Notes on a Nanobody Interface: DUF6194 Domain-Containing Protein from Pseudonocardia kunmingensis

The target is a DUF6194 domain-containing protein from Pseudonocardia kunmingensis, and the binder is a nanobody of 125 residues. Both are numbered sequentially along the chain shown, so the nanobody's numbers follow no antibody scheme.

Target sequence: MIRHISDDLADVAVVQNMGDWFFFHERGDRVMPFATVVTSDHGDGISAPLAREGAYRVSIGLTKPGYTALFGAPPRDRDARGVLDTGFDPGTEDRVVPHPHYASQYWVCVLNPGRPTTATVRELLVEAHAHATRKAERRARRNAGLTSDNGKS

Starting binder sequence: QVQLQESGGGTVQPGGSLKLSCSAAPENSLDGAPIGWFRQAPGQEREFVAGISGDGDGTYYADSVKGRFTISRDNAMNAVYLQMNSVKAEDTAVYYCAAGFFLYHFDRAERWLYWGQGTQVTVSS

Modelled complex:
């Protein structure tokens, strides 16, 4: 399923780092991805289920309306490790939950998606990619305007 | 390719202050991205100095700079700052800014995807 994010969605650029996968719109801003796949807890202590072989977390950057429809207002308070007080156990599997580090920016995640969540994850990925596409199109129009000498910038 | 640019480096006396800036071109918004500062003295490994979460609410410091340095961000300026106060000779280094994602382990340089060219800070009498 998530191995196909670059294949099933148009214009996806992939960056890999230390077993983590970062998905961008190819013509968009390359600073923030629209989705990630993480296969290791990196010793963070909150992702213990990722120690299992074949385990992964998919994380998806939603719009404010998209996140708000699922969870209402995002969490703001962090503990000493920087983990947001989402009201969810970050080790909860096969459930869409607020992202433990990035829910304040409208991110959600699913640890080890199974049959109950696979369709929902795909729908959220399509929506996040559509949002990233609109951002890339706005960026391209701004860049074209900045190169114009006819008074349009 | 994301291009990060440090500025504000220079020579400062012990006990003095200096403010470093990390910025990117307008097409590479830092808004929402975690940003970190690292430094490297001659013959040393690159070491973590400070980090800030994408939302700006989480700040993290190496023990050697706690209470002396402050990291902050200004998304309107597309910039992150390192305010260096009470500087010491040991703070002499090239300072690098870096951008990454989903930061746990801010102190691991390999976690950071994009790096600036660096700016020299020299603490001398």
């Amino acid at each position: 399923m998530i191995r196909h994010i670059s294949d099933d969605l148009a214009d996806v650029a992939v960056v890999q780092n230390m077993g983590d996968w970062f998905f961008f719109h190819e013509r968009g801003d390359r600073v923030m991805p629209f989705a990630t796949v993480v296969t290791s807890d990196h010793g963070d202590g909150i992702s213990a289920p990722l120690a299992r072989e074949g385990a992964y977390r998919v994380s998806i950057g939603l719009t404010k309306p998209g996140y708000t429809a699922l969870f209402g207002a995002p969490p703001r308070d962090r503990d000493a490790r920087g983990v947001l007080d989402t009201g969810f156990d970050p080790g909860t599997e096969d459930r869409v939950v607020p992202h433990p580090h990035y829910a304040s920016q409208y991110w959600v995640c699913v640890l080890n998606p199974g049959r109950p969540t696979t369709a929902t994850v795909r729908e959220l990925l399509v929506e996040a990619h559509a949002h990233a596409t609109r951002k890339a199109e706005r960026r391209a129009r701004r860049n074209a305007g900045l190169t114009s000498d006819n008074g349009k910038s | 390719q994301v291009q990060l640019q440090e500025s504000g480096g220079g020579t400062v006396q012990p006990g003095g202050s200096l403010k470093l800036s990390c910025s990117a071109a307008p097409e590479n918004s830092l808004d929402g991205a975690p940003i970190g500062w690292f430094r490297q003295a001659p013959g040393q490994e690159r070491e973590f100095v400070a980090g800030i979460s994408g939302d700006g609410d989480g700040t993290y410091y190496a023990d050697s700079v706690k209470g002396r340095f402050t990291i902050s961000r200004d998304n309107a300026m597309n910039a992150v700052y390192l305010q260096m106060n009470s500087v010491k000779a040991e703070d002499t280094a090239v300072y690098y800014c870096a951008a990454g994602f989903f930061l746990y382990h801010f102190d691991r340089a390999e976690r950071w995807l994009y790096w600036g060219q660096g700016t020299q800070v020299t603490v001398s009498s």

The chemical problem is one of mixed surfaces. The target offers a greasy patch, with F22 and F24 on its strands and V31 and M32 in a neighboring loop. Around it lie charged groups: R30, R78 and R139 are positive, D20, D29 and D44 negative. A binder has to bury oily side chains in the middle while satisfying charges and hydrogen bonds at the edges. The starting nanobody tries this with three loops. CDR1 runs past M32 toward R139, CDR2 faces R78, S104 and Q105, and the long CDR3 covers the patch and reaches N17, M18 and H42.

Structures and outcomes alike are computed: no laboratory measurement of affinity supports them, so every verdict below is a prediction. Each round changes the running best, meaning the best design so far, and is compared with it.

1. The first mutation is Y114F, near the end of the binder's CDR3. Modeling suggests that, upon Y114F, the binder retains its affinity for the target, so the running best stays as it was. Y114 uses its side chain to hydrogen-bond the backbone of the target's R30, and also rests against that residue. F114 loses both contacts and turns to the target's F24 instead. Phenylalanine has no hydroxyl to offer, but it is still a large aromatic ring, and the new greasy contact probably makes up for the lost polar one.

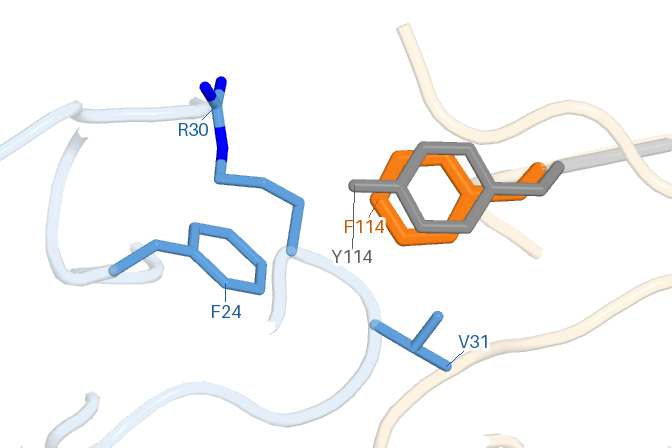
Close-up of Y114F with target residues F24, R30 and V31; the old side chain is gray, the new one orange and the target's residues blue. These views use one predicted model apiece and draw its polar contacts as dashes; the text goes by what most predictions agree on, which may be fewer bonds.

2. This round joins A33G in CDR1 with D55A in CDR2. Model output for A33G + D55A: impaired binding to the target. The running best keeps A33 and D55. Before the change, D55 forms a salt bridge with the target's R78, a hydrogen bond to S104 and a backbone hydrogen bond to Q105. A55 keeps only a packing contact with Q105. G33, meanwhile, has a weaker hold on M32 than A33 had. The binder's D57 picks up a salt bridge with R78, yet the prediction still falls. Alanine carries no charge to pair with an arginine, which is a likely part of the cost, though the two mutations cannot be separated here.

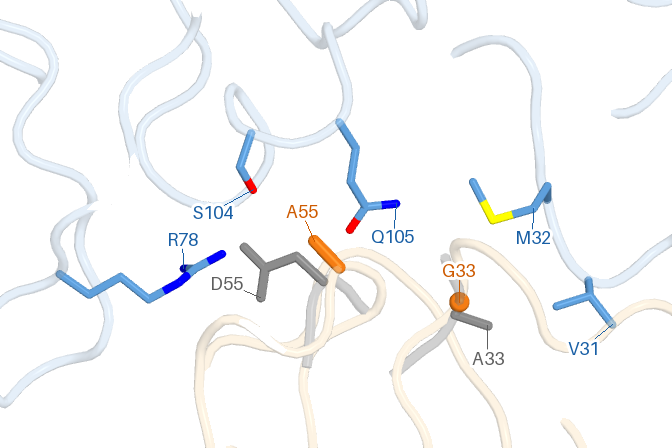
Close-up of D55A and A33G with target residues V31, M32, R78, S104 and Q105.

3. The mutation is Y60I, at the far end of CDR2. It would seem that Y60I leaves affinity for the target lower, and Y60 stays in the running best. The tyrosine only grazes the target's G82, and the isoleucine has no lasting contact at all. Elsewhere, the binder's F102 gives up T36 and H99 and gains F22. So slight a direct contact does not readily explain a plain loss, and the cause is best left open.

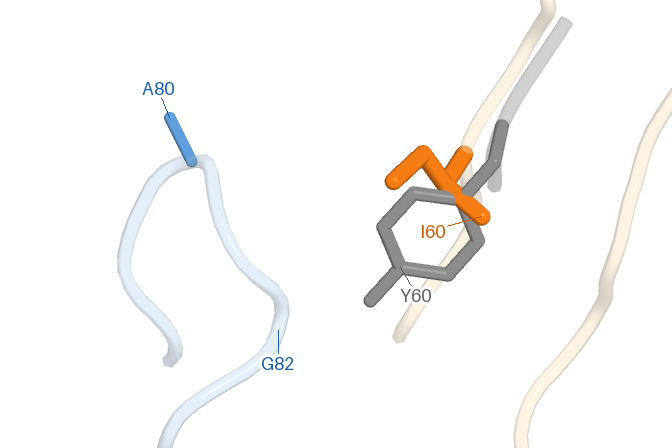
Close-up of Y60I with target residues A80 and G82.

4. The mutation is G54E, in CDR2 right beside D55. Modeling suggests that, upon G54E, the binder loses much of its affinity for the target; the running best is unchanged. G54 makes only a light contact with the target's Q105, while E54 packs against it properly. The trouble shows next door, where D55 loses both its salt bridge with R78 and its hydrogen bond to S104. The binder's Y60 gains a hydrogen bond to R78, which does not rescue the prediction. A long, charged side chain in place of glycine probably disturbs its neighbor's work.

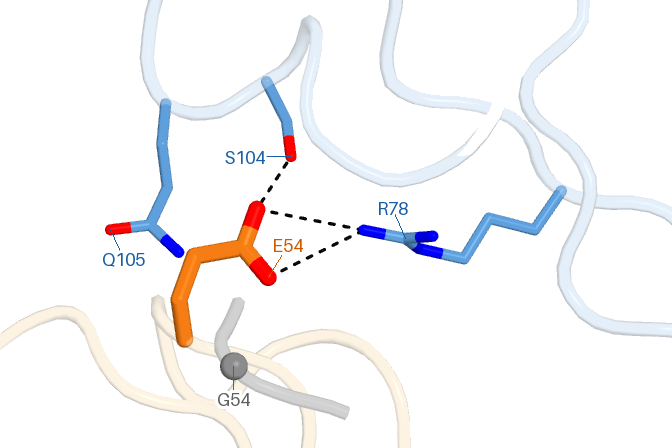
Close-up of G54E with target residues R78, S104 and Q105.

5. The same position now receives a much smaller side chain, G54A. Model output for G54A: impaired binding to the target. The loss is plain but not as severe as with glutamate, and G54 remains. A54 touches more of the target than glycine did, packing on Y102 and Q105. Against that, the backbone hydrogen bonds from the binder's S29 to D29 and from G32 to Q105 disappear. Even a methyl group may be more bulk than this spot accepts, and extra contact at the mutated residue is no guarantee of a better design.

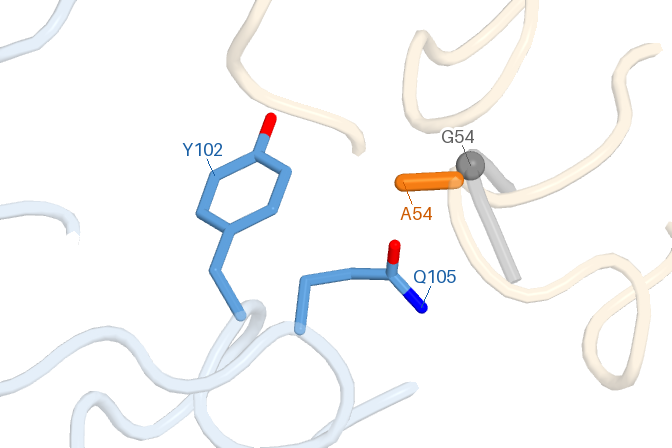
Close-up of G54A with target residues Y102 and Q105.

6. Three mutations arrive together: D31F in CDR1, D55S in CDR2 and L113H in CDR3. It would seem that D31F + D55S + L113H leaves affinity for the target far lower, so none is carried forward. F31 finds no stable partner on the target. S55 retains only faint contact with S104 and Q105, and the salt bridge with R78 passes to the binder's D57. H113 leaves N17 and F22, where L113 packed, and rests on F24. Serine is polar but uncharged, so it cannot replace aspartate opposite an arginine. How the damage divides among the three remains unknown.

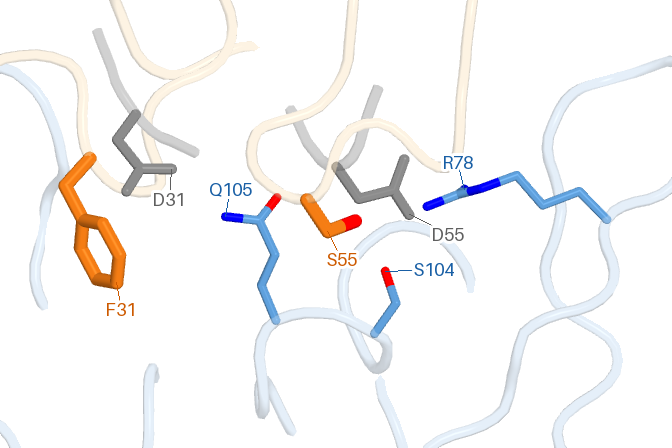
Close-up of D55S and D31F with target residues R78, S104 and Q105.

7. The mutation is R111Y, in the part of CDR3 that meets M18 and H42. Modeling suggests that, upon R111Y, the binder gains affinity for the target, and Y111 enters the running best. On paper the arginine looks well employed: it has a salt bridge with the target's D20, a backbone hydrogen bond to N17, a hydrogen bond to H42, and packing on M18 and H42. Y111 gives up the first two and keeps the rest. Perhaps an aromatic side chain that can also hydrogen-bond suits M18 and H42 better than a charged one, but the contact list alone would not have foretold this gain.

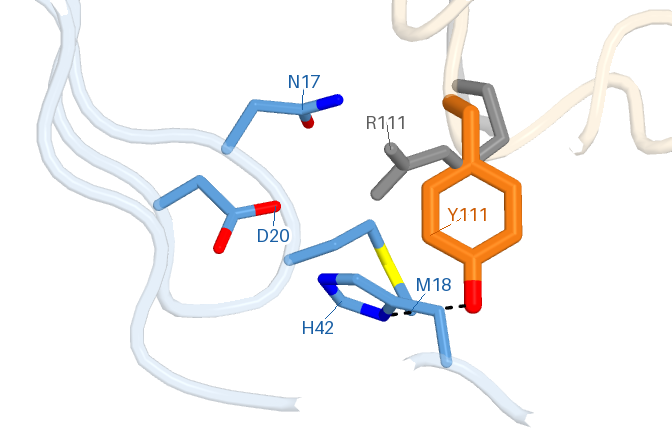
Close-up of R111Y with target residues N17, M18, D20 and H42.

8. This round combines E27D in CDR1, D57G in CDR2 and L103S in CDR3. Model output for E27D + D57G + L103S: improved binding to the target. All three join the running best. E27 reaches the target's R139 through a backbone hydrogen bond. D27 keeps that bond, packs on R139 and adds a salt bridge to it. D57 gives up a salt bridge with R76, and G57 merely brushes R78. S103 has the same light contact with H101 and Y102 as L103 had. The new pairing of opposite charges at R139 is the clearest candidate for the gain, but no variant isolates it.

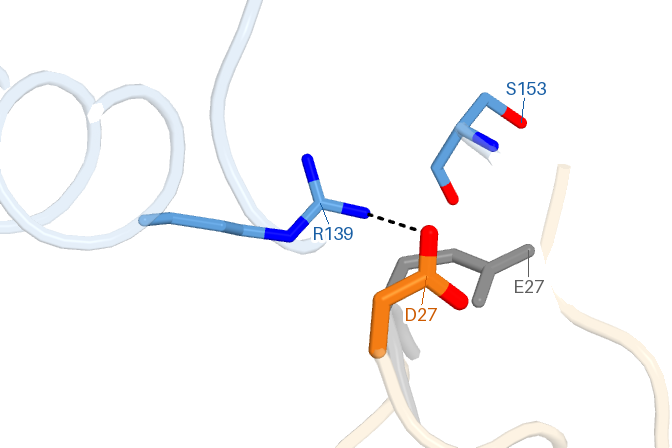
Close-up of E27D with target residues R139 and S153.

9. The mutations are N28I in CDR1 and G58A in CDR2. It would seem that N28I + G58A leaves affinity for the target where it was, and the running best keeps N28 and G58. N28 hydrogen-bonds the target's D29 and packs on V31; I28 only packs on D29. At position 58, both glycine and alanine make slight contact with R78. Isoleucine cannot hydrogen-bond through its side chain, so the polar contact at D29 appears to be worth little here, unless the second mutation hides a cost.

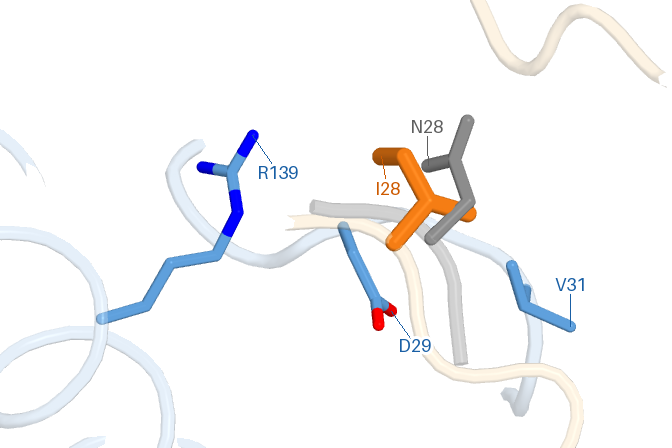
Close-up of N28I with target residues D29, V31 and R139.

10. Three mutations come together: D55G and G58S in CDR2, and F101Y in CDR3. Modeling suggests that, upon D55G + G58S + F101Y, the binder loses much of its affinity for the target, and the running best stands. G55 retains the backbone hydrogen bond to Q105 but none of the side-chain contacts with R78 and S104. F101 had been packed among F22, M32, P33, T36, Y102 and W107; Y101 keeps none of that and makes a backbone hydrogen bond to Y102. S58 changes little in direct contact. Tyrosine's added hydroxyl may fit poorly in so greasy a pocket, though the loss of D55 confounds the reading.

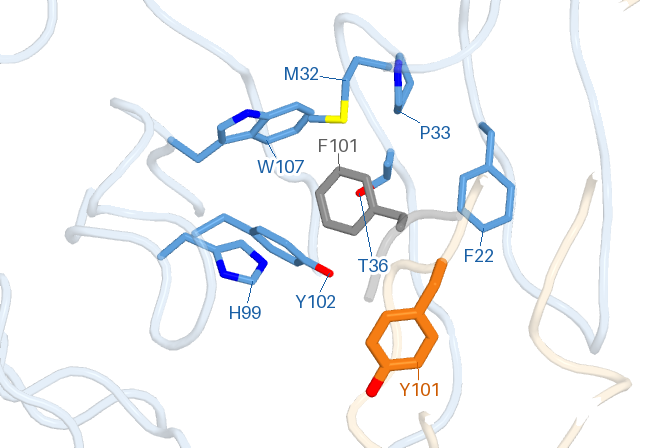
Close-up of F101Y with target residues F22, M32, P33, T36, H99, Y102 and W107.

11. P34T in CDR1 is paired with G58A in CDR2. Model output for P34T + G58A: unaltered binding to the target. Neither mutation is adopted. P34 packs on the target's Y102, and T34 hardly reaches it. The binder's A33 also lets go of M32, while S103 gains a backbone hydrogen bond to Y102. Threonine is smaller and more polar than a good partner for an aromatic ring would be, yet the prediction holds, so the proline's contact seems dispensable in this setting.

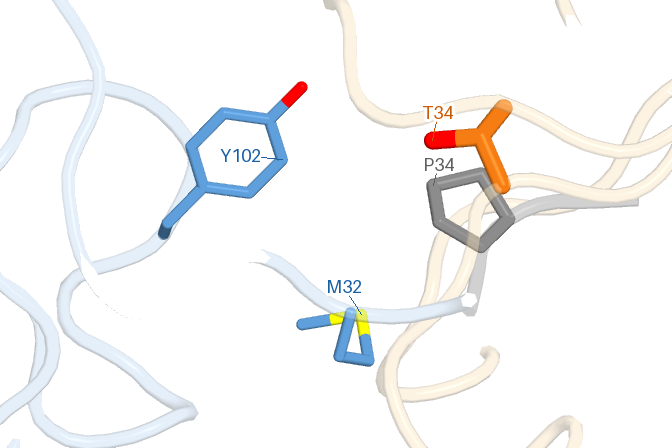
Close-up of P34T with target residues M32 and Y102.

12. G58A is now tried alone. It would seem that G58A leaves affinity for the target where it was, and G58 stays. The alanine touches R78 as lightly as the glycine did. The binder's Y60 loses its packing on G82, at no predicted cost. One added methyl is a small change, and this position appears to tolerate it.

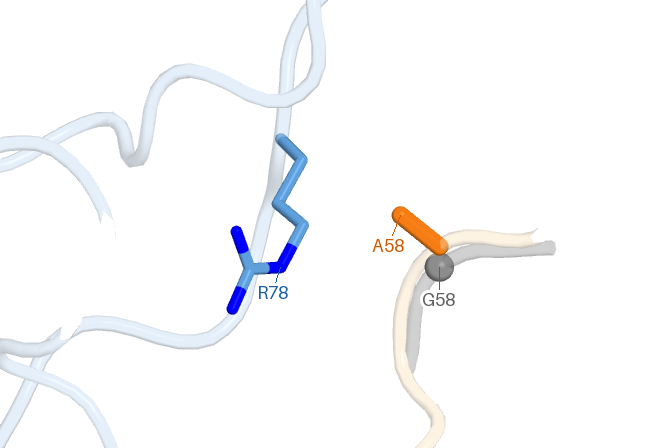
Close-up of G58A with target residue R78.

13. N28I also gets a round to itself. Modeling suggests that, upon N28I, the binder retains its affinity for the target, and the running best keeps N28. The contacts shift as they did in the earlier pairing: the hydrogen bond to D29 and the packing on V31 give way to packing on D29. A polar and a greasy side chain seem to serve about equally well here.

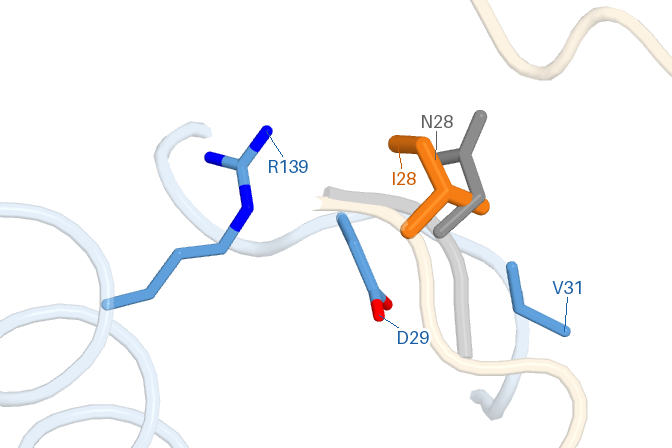
Close-up of N28I with target residues D29, V31 and R139.

14. Three mutations restore residues of the starting design: D27E in CDR1, G57D in CDR2 and Y111R in CDR3. Model output for D27E + G57D + Y111R: impaired binding to the target. The running best therefore keeps D27, G57 and Y111. E27 holds only the backbone hydrogen bond to R139, without the salt bridge. R111 regains its salt bridge with D20 and its backbone hydrogen bond to N17, but loses M18. The result agrees with the earlier gains, and again a salt bridge at D20 does not bring a better prediction. The shares of the three mutations stay unresolved.

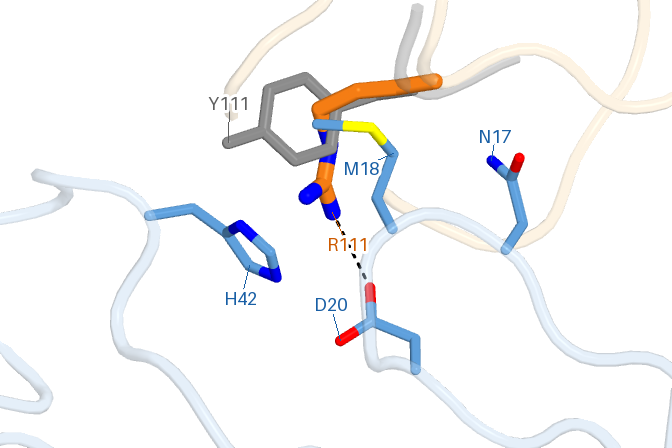
Close-up of Y111R with target residues N17, M18, D20 and H42.

15. The mutations are S29T in CDR1 and F102L in CDR3. It would seem that S29T + F102L leaves affinity for the target higher, and both enter the running best. T29 makes the same backbone hydrogen bond to D29 as S29, and L102 the same one to Y102 as F102. The listed contacts of the two residues are thus identical before and after, and do not explain the gain.

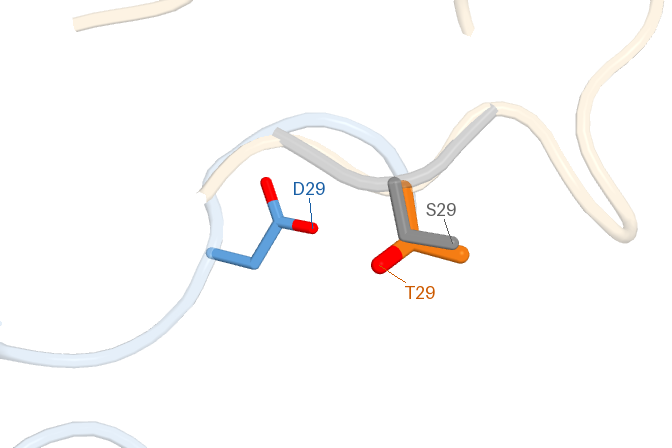
Close-up of S29T with target residue D29.

The overall best is this last design, which differs from the start by E27D, S29T, D57G, F102L, L103S and R111Y. It is predicted to bind far better than the starting nanobody, and its modeled interface is confident.

Final binder sequence: QVQLQESGGGTVQPGGSLKLSCSAAPDNTLDGAPIGWFRQAPGQEREFVAGISGDGGGTYYADSVKGRFTISRDNAMNAVYLQMNSVKAEDTAVYYCAAGFLSYHFDRAEYWLYWGQGTQVTVSS

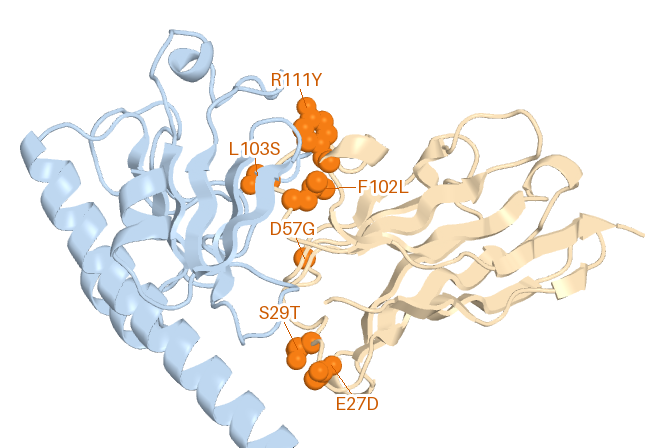
The whole final complex, with the target in pale blue, the binder in pale orange and the side chains that differ from the start as orange spheres.

What does this target want from a binder? In CDR2, the predictions favor an aspartate at 55, facing R78 and S104. Every replacement tried there came with companions and fell, and G54E, which broke the same contacts from next door, fell alone. A salt bridge to R78 from D57 did not compensate. Position 54 favors glycine, since both alanine and glutamate cost affinity. Tyrosine is favored over isoleucine at 60, for reasons the contacts leave unclear.

In CDR3, the greasy patch appears to want a large, purely hydrophobic residue at 101 and leucine at 113, although polar replacements there were tested only in company. Position 111 favors tyrosine against M18 and H42, and the arginine's extra salt bridge with D20 is no reason to prefer it. In CDR1, aspartate at 27 is a promising partner for R139, but its share of the gain is unproven. The same caution applies to G57, S103, T29 and L102, which also arrived in groups.

Other places are forgiving: N28I, G58A and Y114F each left the prediction level, and P34T did so alongside G58A. The predictions favor guarding D55 and its glycine neighbor, keeping the center oily, and avoiding bulk or charge at 54. They also warn against judging a mutation by how many contacts it adds.